Editing a minibinder against a DUF5343 protein

The target was a DUF5343 domain-containing protein from Candidatus Faecousia sp., possibly a single domain of it. Its site spanned helices and loops, mixing hydrophobic side chains with several acidic ones.

Target sequence: MAEDKNKASYPMIPESNWWSMRNQFSKTLPSTVSVNYLKTLLALATDQAARNILSPLKSLGILDDDGHPTDLANLWRTDSTYGKACETMLNAIYPPELLGNL

Starting minibinder, 81 residues: NEEEEEEELEDIEYMLRLTKKLIPRLKEYAKKNPKYAKRLKDQIDEMEEAVKRYDGDPSTKKEFRRSFPLFLLFPFPFLLQ

Co-folded model of the target and the binder:
Amino acid sequence: MAEDKNKASYPMIPESNWWSMRNQFSKTLPSTVSVNYLKTLLALATDQAARNILSPLKSLGILDDDGHPTDLANLWRTDSTYGKACETMLNAIYPPELLGNL
Amino acid sequence: NEEEEEEELEDIEYMLRLTKKLIPRLKEYAKKNPKYAKRLKDQIDEMEEAVKRYDGDPSTKKEFRRSFPLFLLFPFPFLLQ
């Protein structure tokens, strides 16, 4: 009887992990973001903690389903296009009645 | 680069304008959805403070970028359990 609550897929990522990932991406864009990559970079104790970060990076479109950085990751890691990358993510995630035509 | 600096500042100005547009929409959503009002109030207050701090002062706008992703981090009408 809990199937209704599993339909929402809103990405959540702690602010410190967000900036650690972006800072590393701005220096070196990895070919693949794996569980071990995240555990090392973010000092996470468990595989599940890394999966909890990997999933929102995929949902936002920064990574594809295989963990490879996308074209959006290139915009996201670049200071002059960061805001446009964030707008792209907002438009993909939030309902249109909230954001509208921004 | 002067052109790269100008492009970065234009991107930051865009984020400020986006934030200004989002604030009233989030306030309206909070009125319609009281169960989220407490979370949204904190987020809206931070967004308003950031706009007030950085609007019209180019020397501080790079710091605005660091505060901008806060509304991406908010689990907004589709809360996960």

The binder initially used mainly helices 1 and 3. All structures and binding effects here are computed, so they are plausible estimates rather than measurements. Edited residues always belong to the binder, and target residues are identified as such.

1. Asp11→Asn + Arg25→Lys + Arg65→Asp changed three polar contacts. Asp11 had hydrogen-bonded to the target backbone at Tyr82, Gly83 and Lys84, Arg25 had done so at Leu99, and Arg65 had salt-bridged to target Asp79. The predicted effect was strongly negative, leaving no reliable pose. Asp65 may have repelled its former partner, although that edit was not isolated.

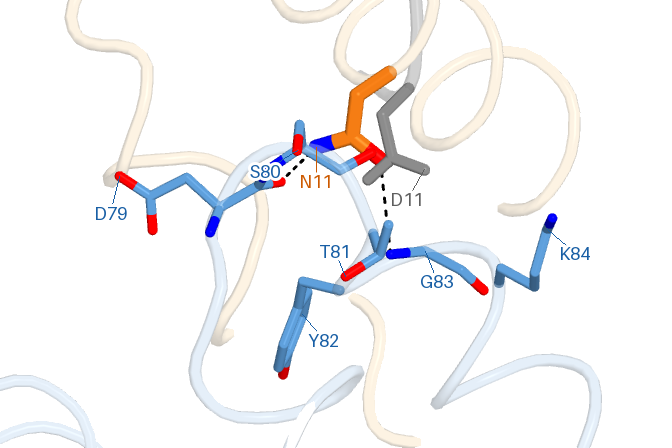
Asp11→Asn near target Asp79 to Lys84, with the old side chain gray, the new one orange and target residues blue. In every panel, a dashed line is a polar contact in that particular model; the description keeps to bonds found in a majority of the models.

2. Glu7→Arg + Asp11→Leu + Pro69→Lys was also made on the starting design. Glu7 had grazed target Ser80, Asp11 had bonded to the nearby backbone, and Pro69 had rested on target Trp18 and Trp19. Computed binding fell sharply, and the binder could not be placed with confidence. Lost hydrogen bonds and a charge against the tryptophans were both plausible causes.

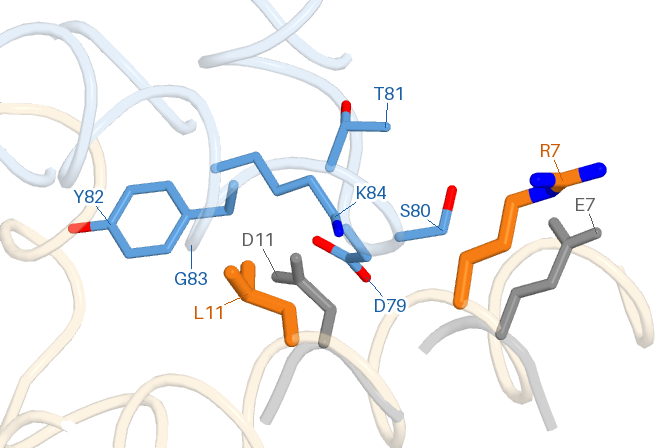
Asp11→Leu + Glu7→Arg, overlaid on the earlier pose beside target Asp79 to Lys84.

3. Asp11→Asn + Pro69→Phe + Leu72→Val revisited two of those positions and shortened Leu72, which had touched target Trp18, Cys86, Met89 and Leu90. The modelled interaction got stronger, making this the running best. The pose shifted: Asn11 bonded to the backbone of target Asp79 and Gly83, Phe69 met target Pro11, Glu15 and Trp18, and Val72's backbone bonded to target Tyr94. A neutral amide near an acid and a ring against tryptophan probably suited the surface, but neither could be credited alone.

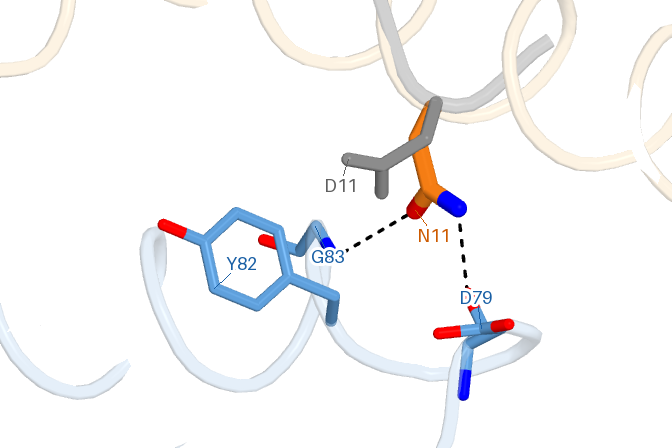
Asp11→Asn near target Asp79, Tyr82 and Gly83, with the old binder overlaid on the new pose.

4. Before Arg25→Lys + Phe71→Tyr + Leu80→Phe, Arg25 had touched target Leu98 and Leu102 and bonded to the target's Asn101 backbone. Phe71 had brushed target Tyr94, and Leu80 had no regular partner. The predicted effect was positive, and all three were kept. Lys25 bonded to the backbone of target Leu99, Tyr71 remained marginal, and Phe80 reached target Ile93, Tyr94 and Pro95. That added hydrophobic packing may have contributed.

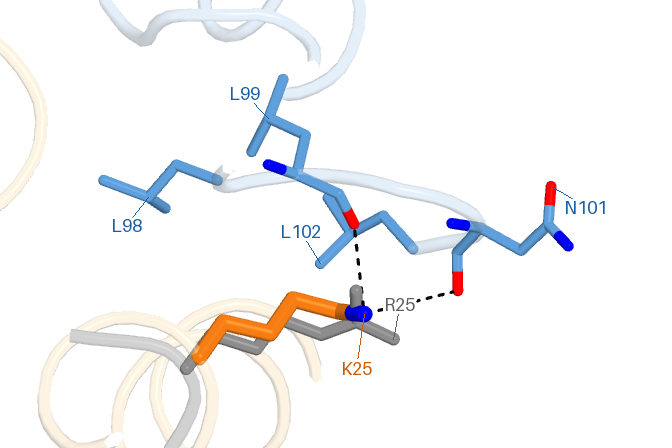
Arg25→Lys beside target Leu98, Leu99, Asn101 and Leu102.

5. Leu26→Asn + Tyr29→Trp + Phe69→Glu involved two patches. Leu26 had touched target Tyr94 and Leu98, Tyr29 target Pro95, Glu97 and Leu98, and Phe69 target Glu15 and Trp18. The step was computed to be highly unfavorable, with no dependable pose. Two hydrophobic contacts had turned polar, and Glu69 may also have repelled target Glu15.

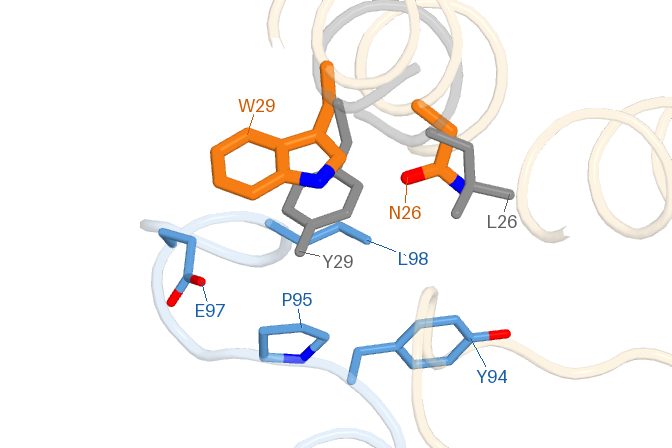
Tyr29→Trp + Leu26→Asn, overlaid on the earlier pose near target Tyr94, Pro95, Glu97 and Leu98.

6. In Glu7→His + Met47→Leu + Phe74→Met, the glutamate had touched target Ser80, the methionine nothing consistently, and the phenylalanine target Met12, Ile13, Trp18 and Leu60. Computed binding went up, and this became the running best. His7 lay against target Asp79 and Ser80, Met74 exchanged target Leu60 for Pro11, and Leu47 stayed off the interface. Removing an acid near target Asp79 may have helped, as may methionine's flexibility.

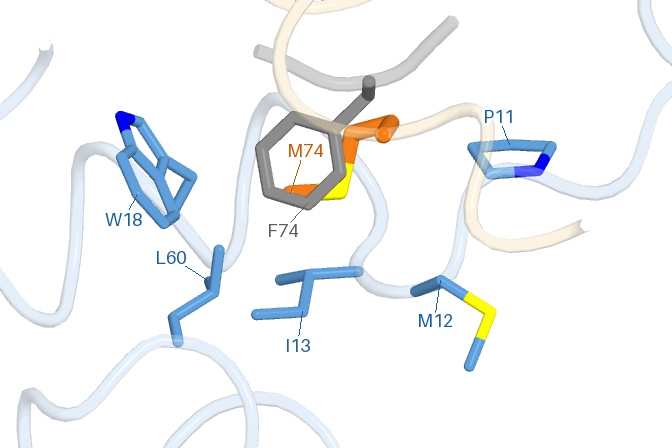
Phe74→Met among target Pro11, Met12, Ile13, Trp18 and Leu60.

7. Tyr14→Phe + Asp45→Lys + Leu70→Lys included just one interface residue, Tyr14, which had covered target Gly83, Lys84 and Glu87 and hydrogen-bonded to that glutamate. The modelled interaction got weaker, so the edits were dropped. Phe14 kept the packing without the bond, and neither lysine engaged the target. The missing hydroxyl was a likely cost, though the lysines could have acted indirectly.

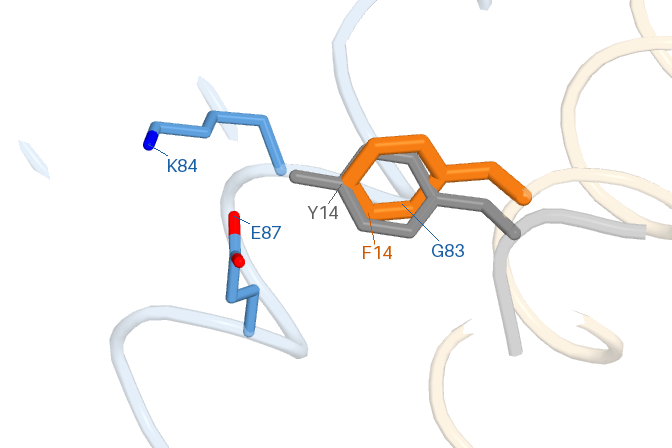
Tyr14→Phe against target Gly83, Lys84 and Glu87.

8. Next came Asn11→Glu + Leu18→Met + Glu46→Leu. Asn11 had bonded to the backbone of target Asp79 and Gly83, Leu18 had touched target Glu87 and Leu90, and Glu46 lacked a partner. The predicted effect was large and negative. Glu11 gained a salt bridge to target Arg22 but lost the backbone bonds and sat near target Asp79, probably a poor trade. Met18 retained its neighbors and added target Cys86.

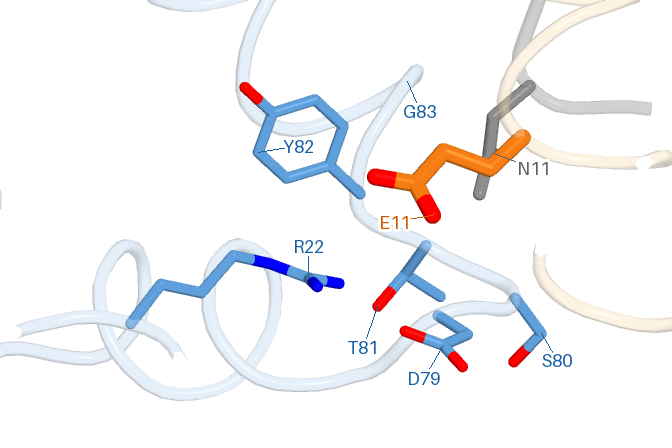
Asn11→Glu with target Arg22 and Asp79 to Gly83.

9. Tyr14→Phe + Met15→Leu + Pro24→Lys altered the tyrosine bonded to target Glu87, a methionine grazing target Tyr82 and Cys86, and a proline outside the interface. Computed binding went far down. Leu15 packed against both of the methionine's neighbors, but Phe14 lacked the hydrogen bond, and binder Arg65 approached target Arg22. The lost bond and new repulsion may both have mattered.

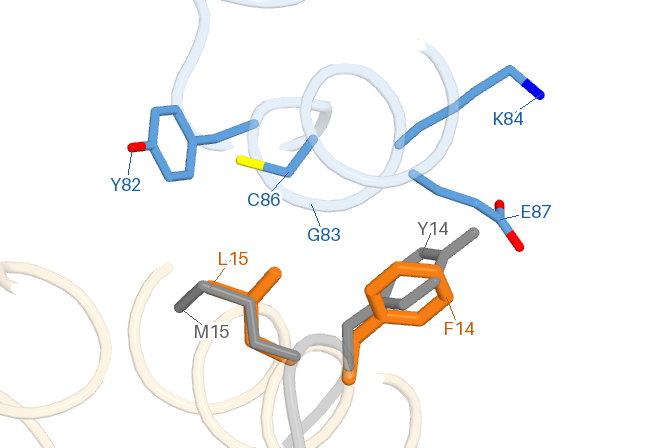
Tyr14→Phe + Met15→Leu near target Tyr82, Gly83, Cys86 and Glu87.

10. For Leu26→Trp + Phe76→Ile + Phe78→Ser, the prior contacts were Leu26 with target Leu98, and Phe76 with target Ser59, Leu60 and Ile93; Phe78 had none that persisted. The modelled interaction became much weaker. Trp26 added target Tyr94 and a bond to the target's Leu98 backbone, while Ile76 left target Ser59 and Leu60 for Tyr10 and Tyr94. Vacating that patch, and losing binder Lys25's hydrogen bond, perhaps outweighed the gains.

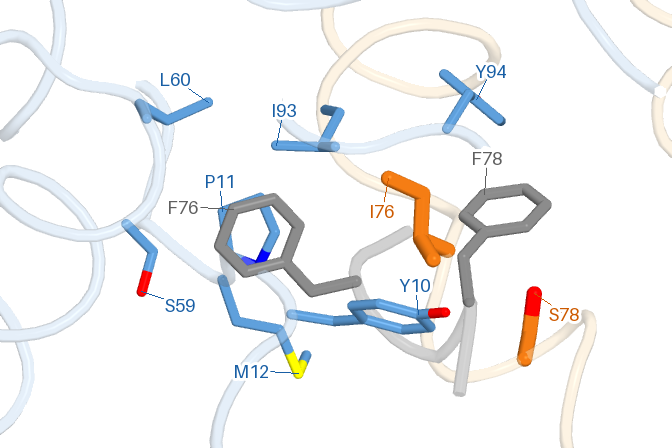
Phe76→Ile + Phe78→Ser near target Tyr10, Ser59, Leu60, Ile93 and Tyr94.

11. Tyr29→His + Leu73→Phe + Met74→Phe followed. Tyr29 had touched target Glu97 and Leu98, Leu73 target Trp18 and Met89, and Met74 target Pro11 to Ile13 and Trp18. The combination was computed to be very unfavorable. His29 kept only target Leu98, Phe73 left target Trp18 for Cys86, Leu90 and Ile93, and Phe74 kept the methionine's partners. Adjacent rings may have crowded the interface, since binder Phe76 lost target Ile93.

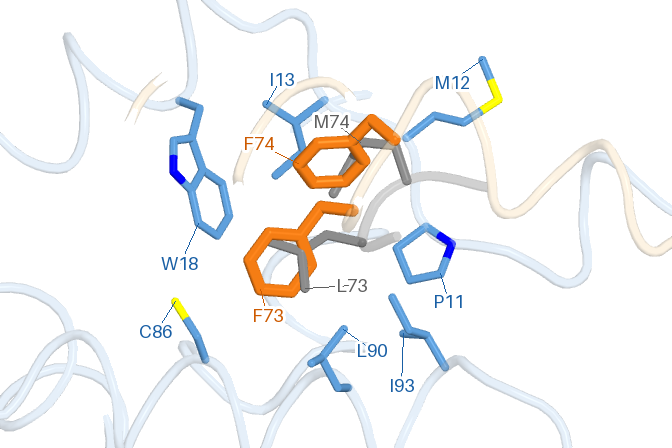
Met74→Phe + Leu73→Phe among target Met12, Trp18, Cys86, Leu90 and Ile93.

12. Tyr14→Leu + Leu22→Asn + Met74→Gln replaced, respectively, the partners of target Glu87, Tyr94 and the patch around Ile13 and Trp18. Computed binding dropped steeply, and no trustworthy pose emerged. Leucine could not supply tyrosine's hydrogen bond, and the two amides were presumably costly to bury against nonpolar surfaces.

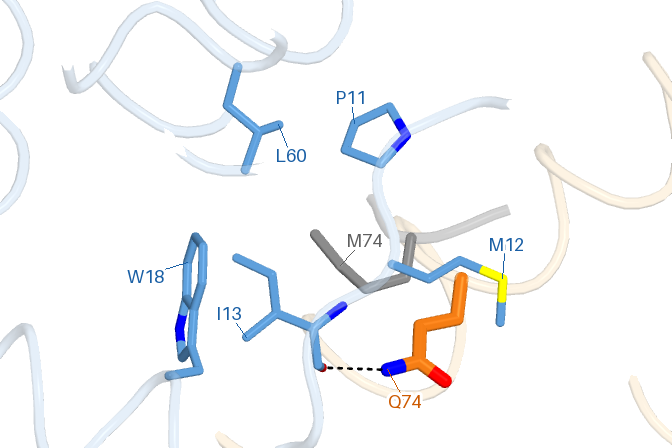
Met74→Gln with target Pro11, Met12, Ile13, Trp18 and Leu60.

13. Before Lys25→Leu + Leu73→Phe + Gln81→Arg, Lys25 had lain along target Leu98, Leu99 and Leu102, bonding to the backbone there. Leu73 had touched target Trp18 and Met89, while Gln81 was unengaged. The predicted effect was strongly negative. Leu25 reached target Asn101 and Leu102 without a hydrogen bond, Arg81 found no partner, and both Phe73 and binder Met74 lost target Trp18. As in step 11, a ring at 73 seemed to fit poorly.

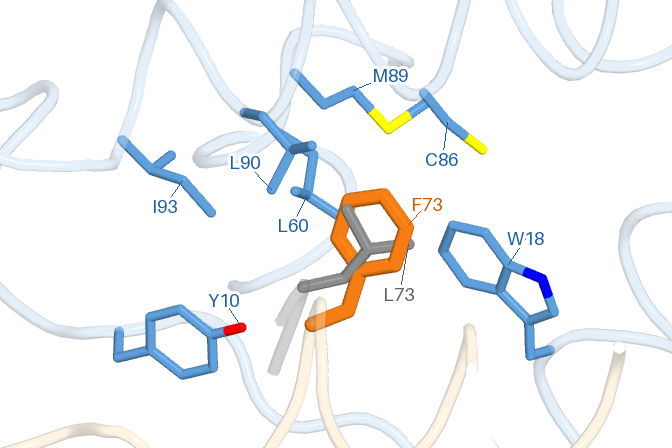
Leu73→Phe near target Trp18, Cys86, Met89 and Leu90.

14. Tyr14→Arg + Phe76→Tyr + Gln81→Glu changed the hydrogen-bond partner of target Glu87, the ring on target Ser59, Leu60 and Ile93, and the free terminal residue. The modelled interaction weakened. Arg14 formed a salt bridge with target Glu87, Tyr76 held only target Ile93, and Glu81 stayed free. The bridge apparently did not compensate for the reduced packing.

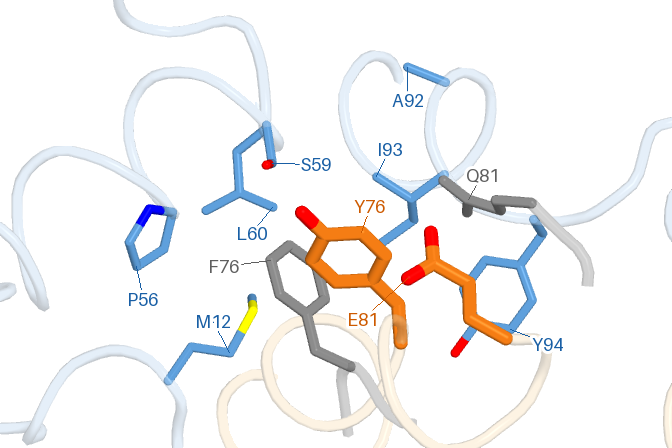
Phe76→Tyr + Gln81→Glu with target Ser59, Leu60, Ile93 and Tyr94.

15. In His7→Asn + Leu26→Gln + Phe69→Lys, His7 had contacted target Asp79 and Ser80, Leu26 target Leu98, and Phe69 target Glu15 and Trp18. This was computed to be severely unfavorable, and the pose became uncertain. Lysine might have paired with target Glu15, but either charge at 69 had now accompanied large losses, suggesting that covering the tryptophan mattered more.

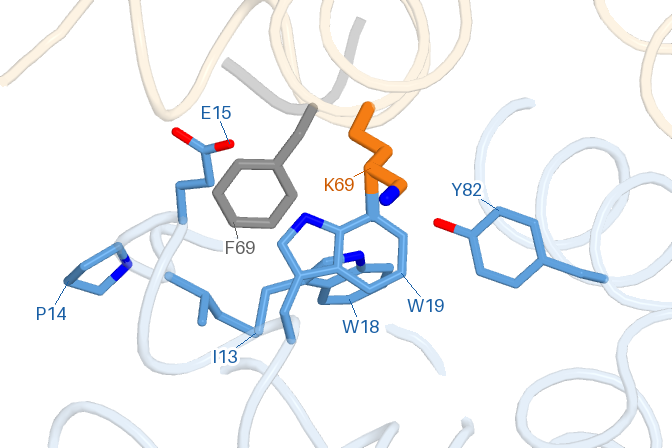
Phe69→Lys near target Glu15, Trp18 and Trp19.

16. Gln43→Trp + Val72→Tyr + Met74→Trp introduced three aromatics. Gln43 and Val72's backbone had bonded to target Tyr94, Val72 had touched target Leu90, and Met74 had occupied the patch beside target Trp18. Computed binding went down heavily, with no convincing placement. The rings were probably too bulky for these positions.

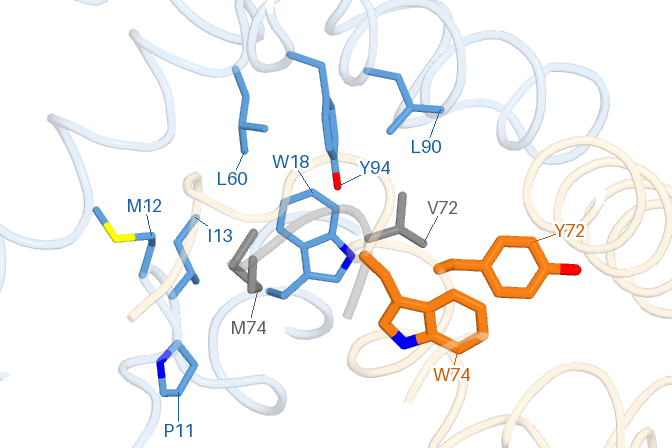
Met74→Trp + Val72→Tyr, overlaid on the earlier pose near target Met12, Trp18, Leu90 and Tyr94.

17. His7→Lys + Asn11→Phe + Gln43→Phe replaced the two residues contacting target Asp79 and the glutamine bonded to target Tyr94. The modelled interaction was far weaker. Lys7 made no lasting contact, Phe11 lay on target Trp19 and Tyr82, and Phe43 met target Tyr10. This packing seemed a poor substitute for the amides' hydrogen bonds.

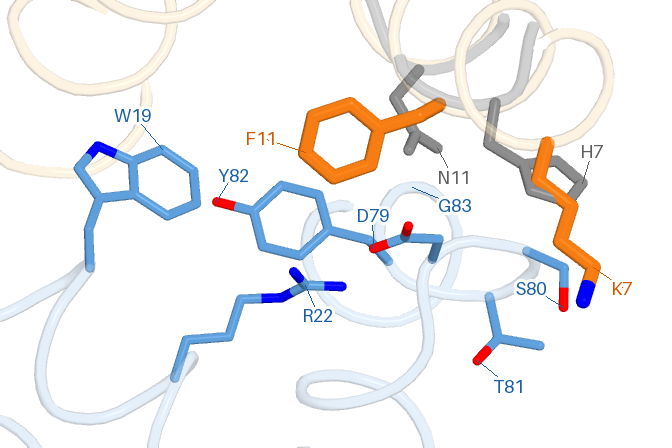
Asn11→Phe + His7→Lys near target Trp19, Asp79, Ser80 and Tyr82.

18. With Tyr14→Ile + Phe68→Met + Gln81→Tyr, the affected contacts were Tyr14 on target Gly83, Lys84 and Glu87, and Phe68 on target Cys86; Gln81 had no stable partner. The predicted effect was very negative, and the binder's position was unresolved. Removing two interface rings and tyrosine's hydrogen bond could explain it.

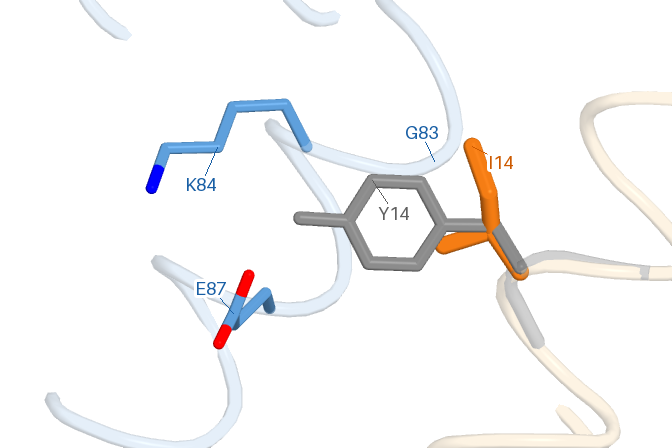
Tyr14→Ile, overlaid on the earlier pose beside target Gly83, Lys84 and Glu87.

19. Lys25→Ser + Phe76→Ile + Gln81→Trp changed the lysine along target Leu98, Leu99 and Leu102, the ring on target Ser59, Leu60 and Ile93, and the unengaged terminus. The step was computed to be unfavorable. Ser25 only skimmed the target's tail, and neither Ile76 nor Trp81 held a contact. Serine and isoleucine probably lacked the necessary reach.

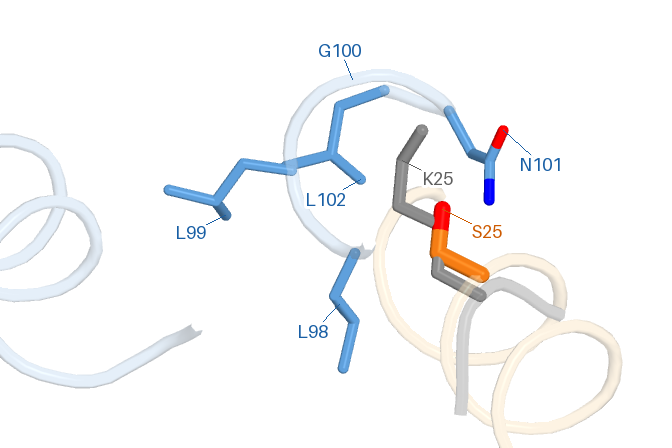
Lys25→Ser beside target Leu98 to Leu102.

The best design overall came from step 6, with much stronger predicted binding than the start and a confidently modelled interface. It carried Asp11→Asn + Pro69→Phe + Leu72→Val from step 3, Arg25→Lys + Phe71→Tyr + Leu80→Phe from step 4, and Glu7→His + Met47→Leu + Phe74→Met from step 6.

Final sequence: NEEEEEHELENIEYMLRLTKKLIPKLKEYAKKNPKYAKRLKDQIDELEEAVKRYDGDPSTKKEFRRSFFLYVLMPFPFLFQ

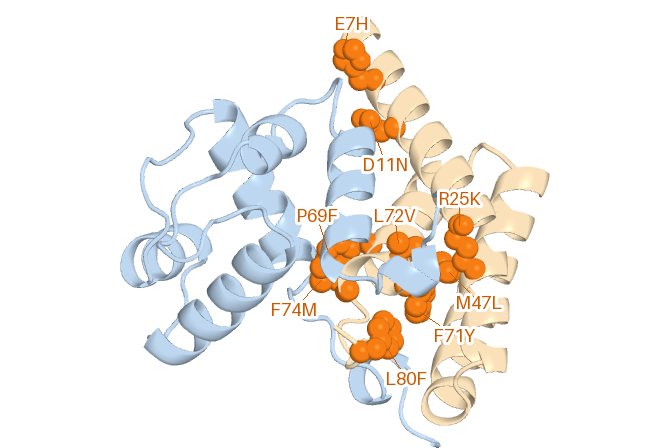
The final complex, with the target pale blue, the binder pale orange and side chains that differ from the start as orange spheres.

Because edits came in groups, preferences at single positions remain inferences. On binder helix 1, the predictions favored well-placed polar groups: histidine at 7 beside target Asp79, a small neutral amide at 11 for the target backbone, tyrosine at 14 for target Glu87, and lysine at 25 to pack along and bond to the target's tail. Leucines at 18, 22 and 26 supplied nonpolar contacts, and Gln43 on helix 2 bonded to target Tyr94.

On helix 3 and the following loop, they favored hydrophobic side chains of matched size: Phe68 on target Cys86, Phe69, Leu73 and Met74 around target Trp18, compact Val72 on target Leu90, Phe76 on target Leu60 and Ile93, and Phe80 on target Tyr94 and Pro95. They argued against acids near target Asp79, charges at 69, polar replacements at 22, 26 and 74, extra bulk at 72 to 74, and giving up the hydrogen bonds at 11, 14, 25 and 43 for packing alone.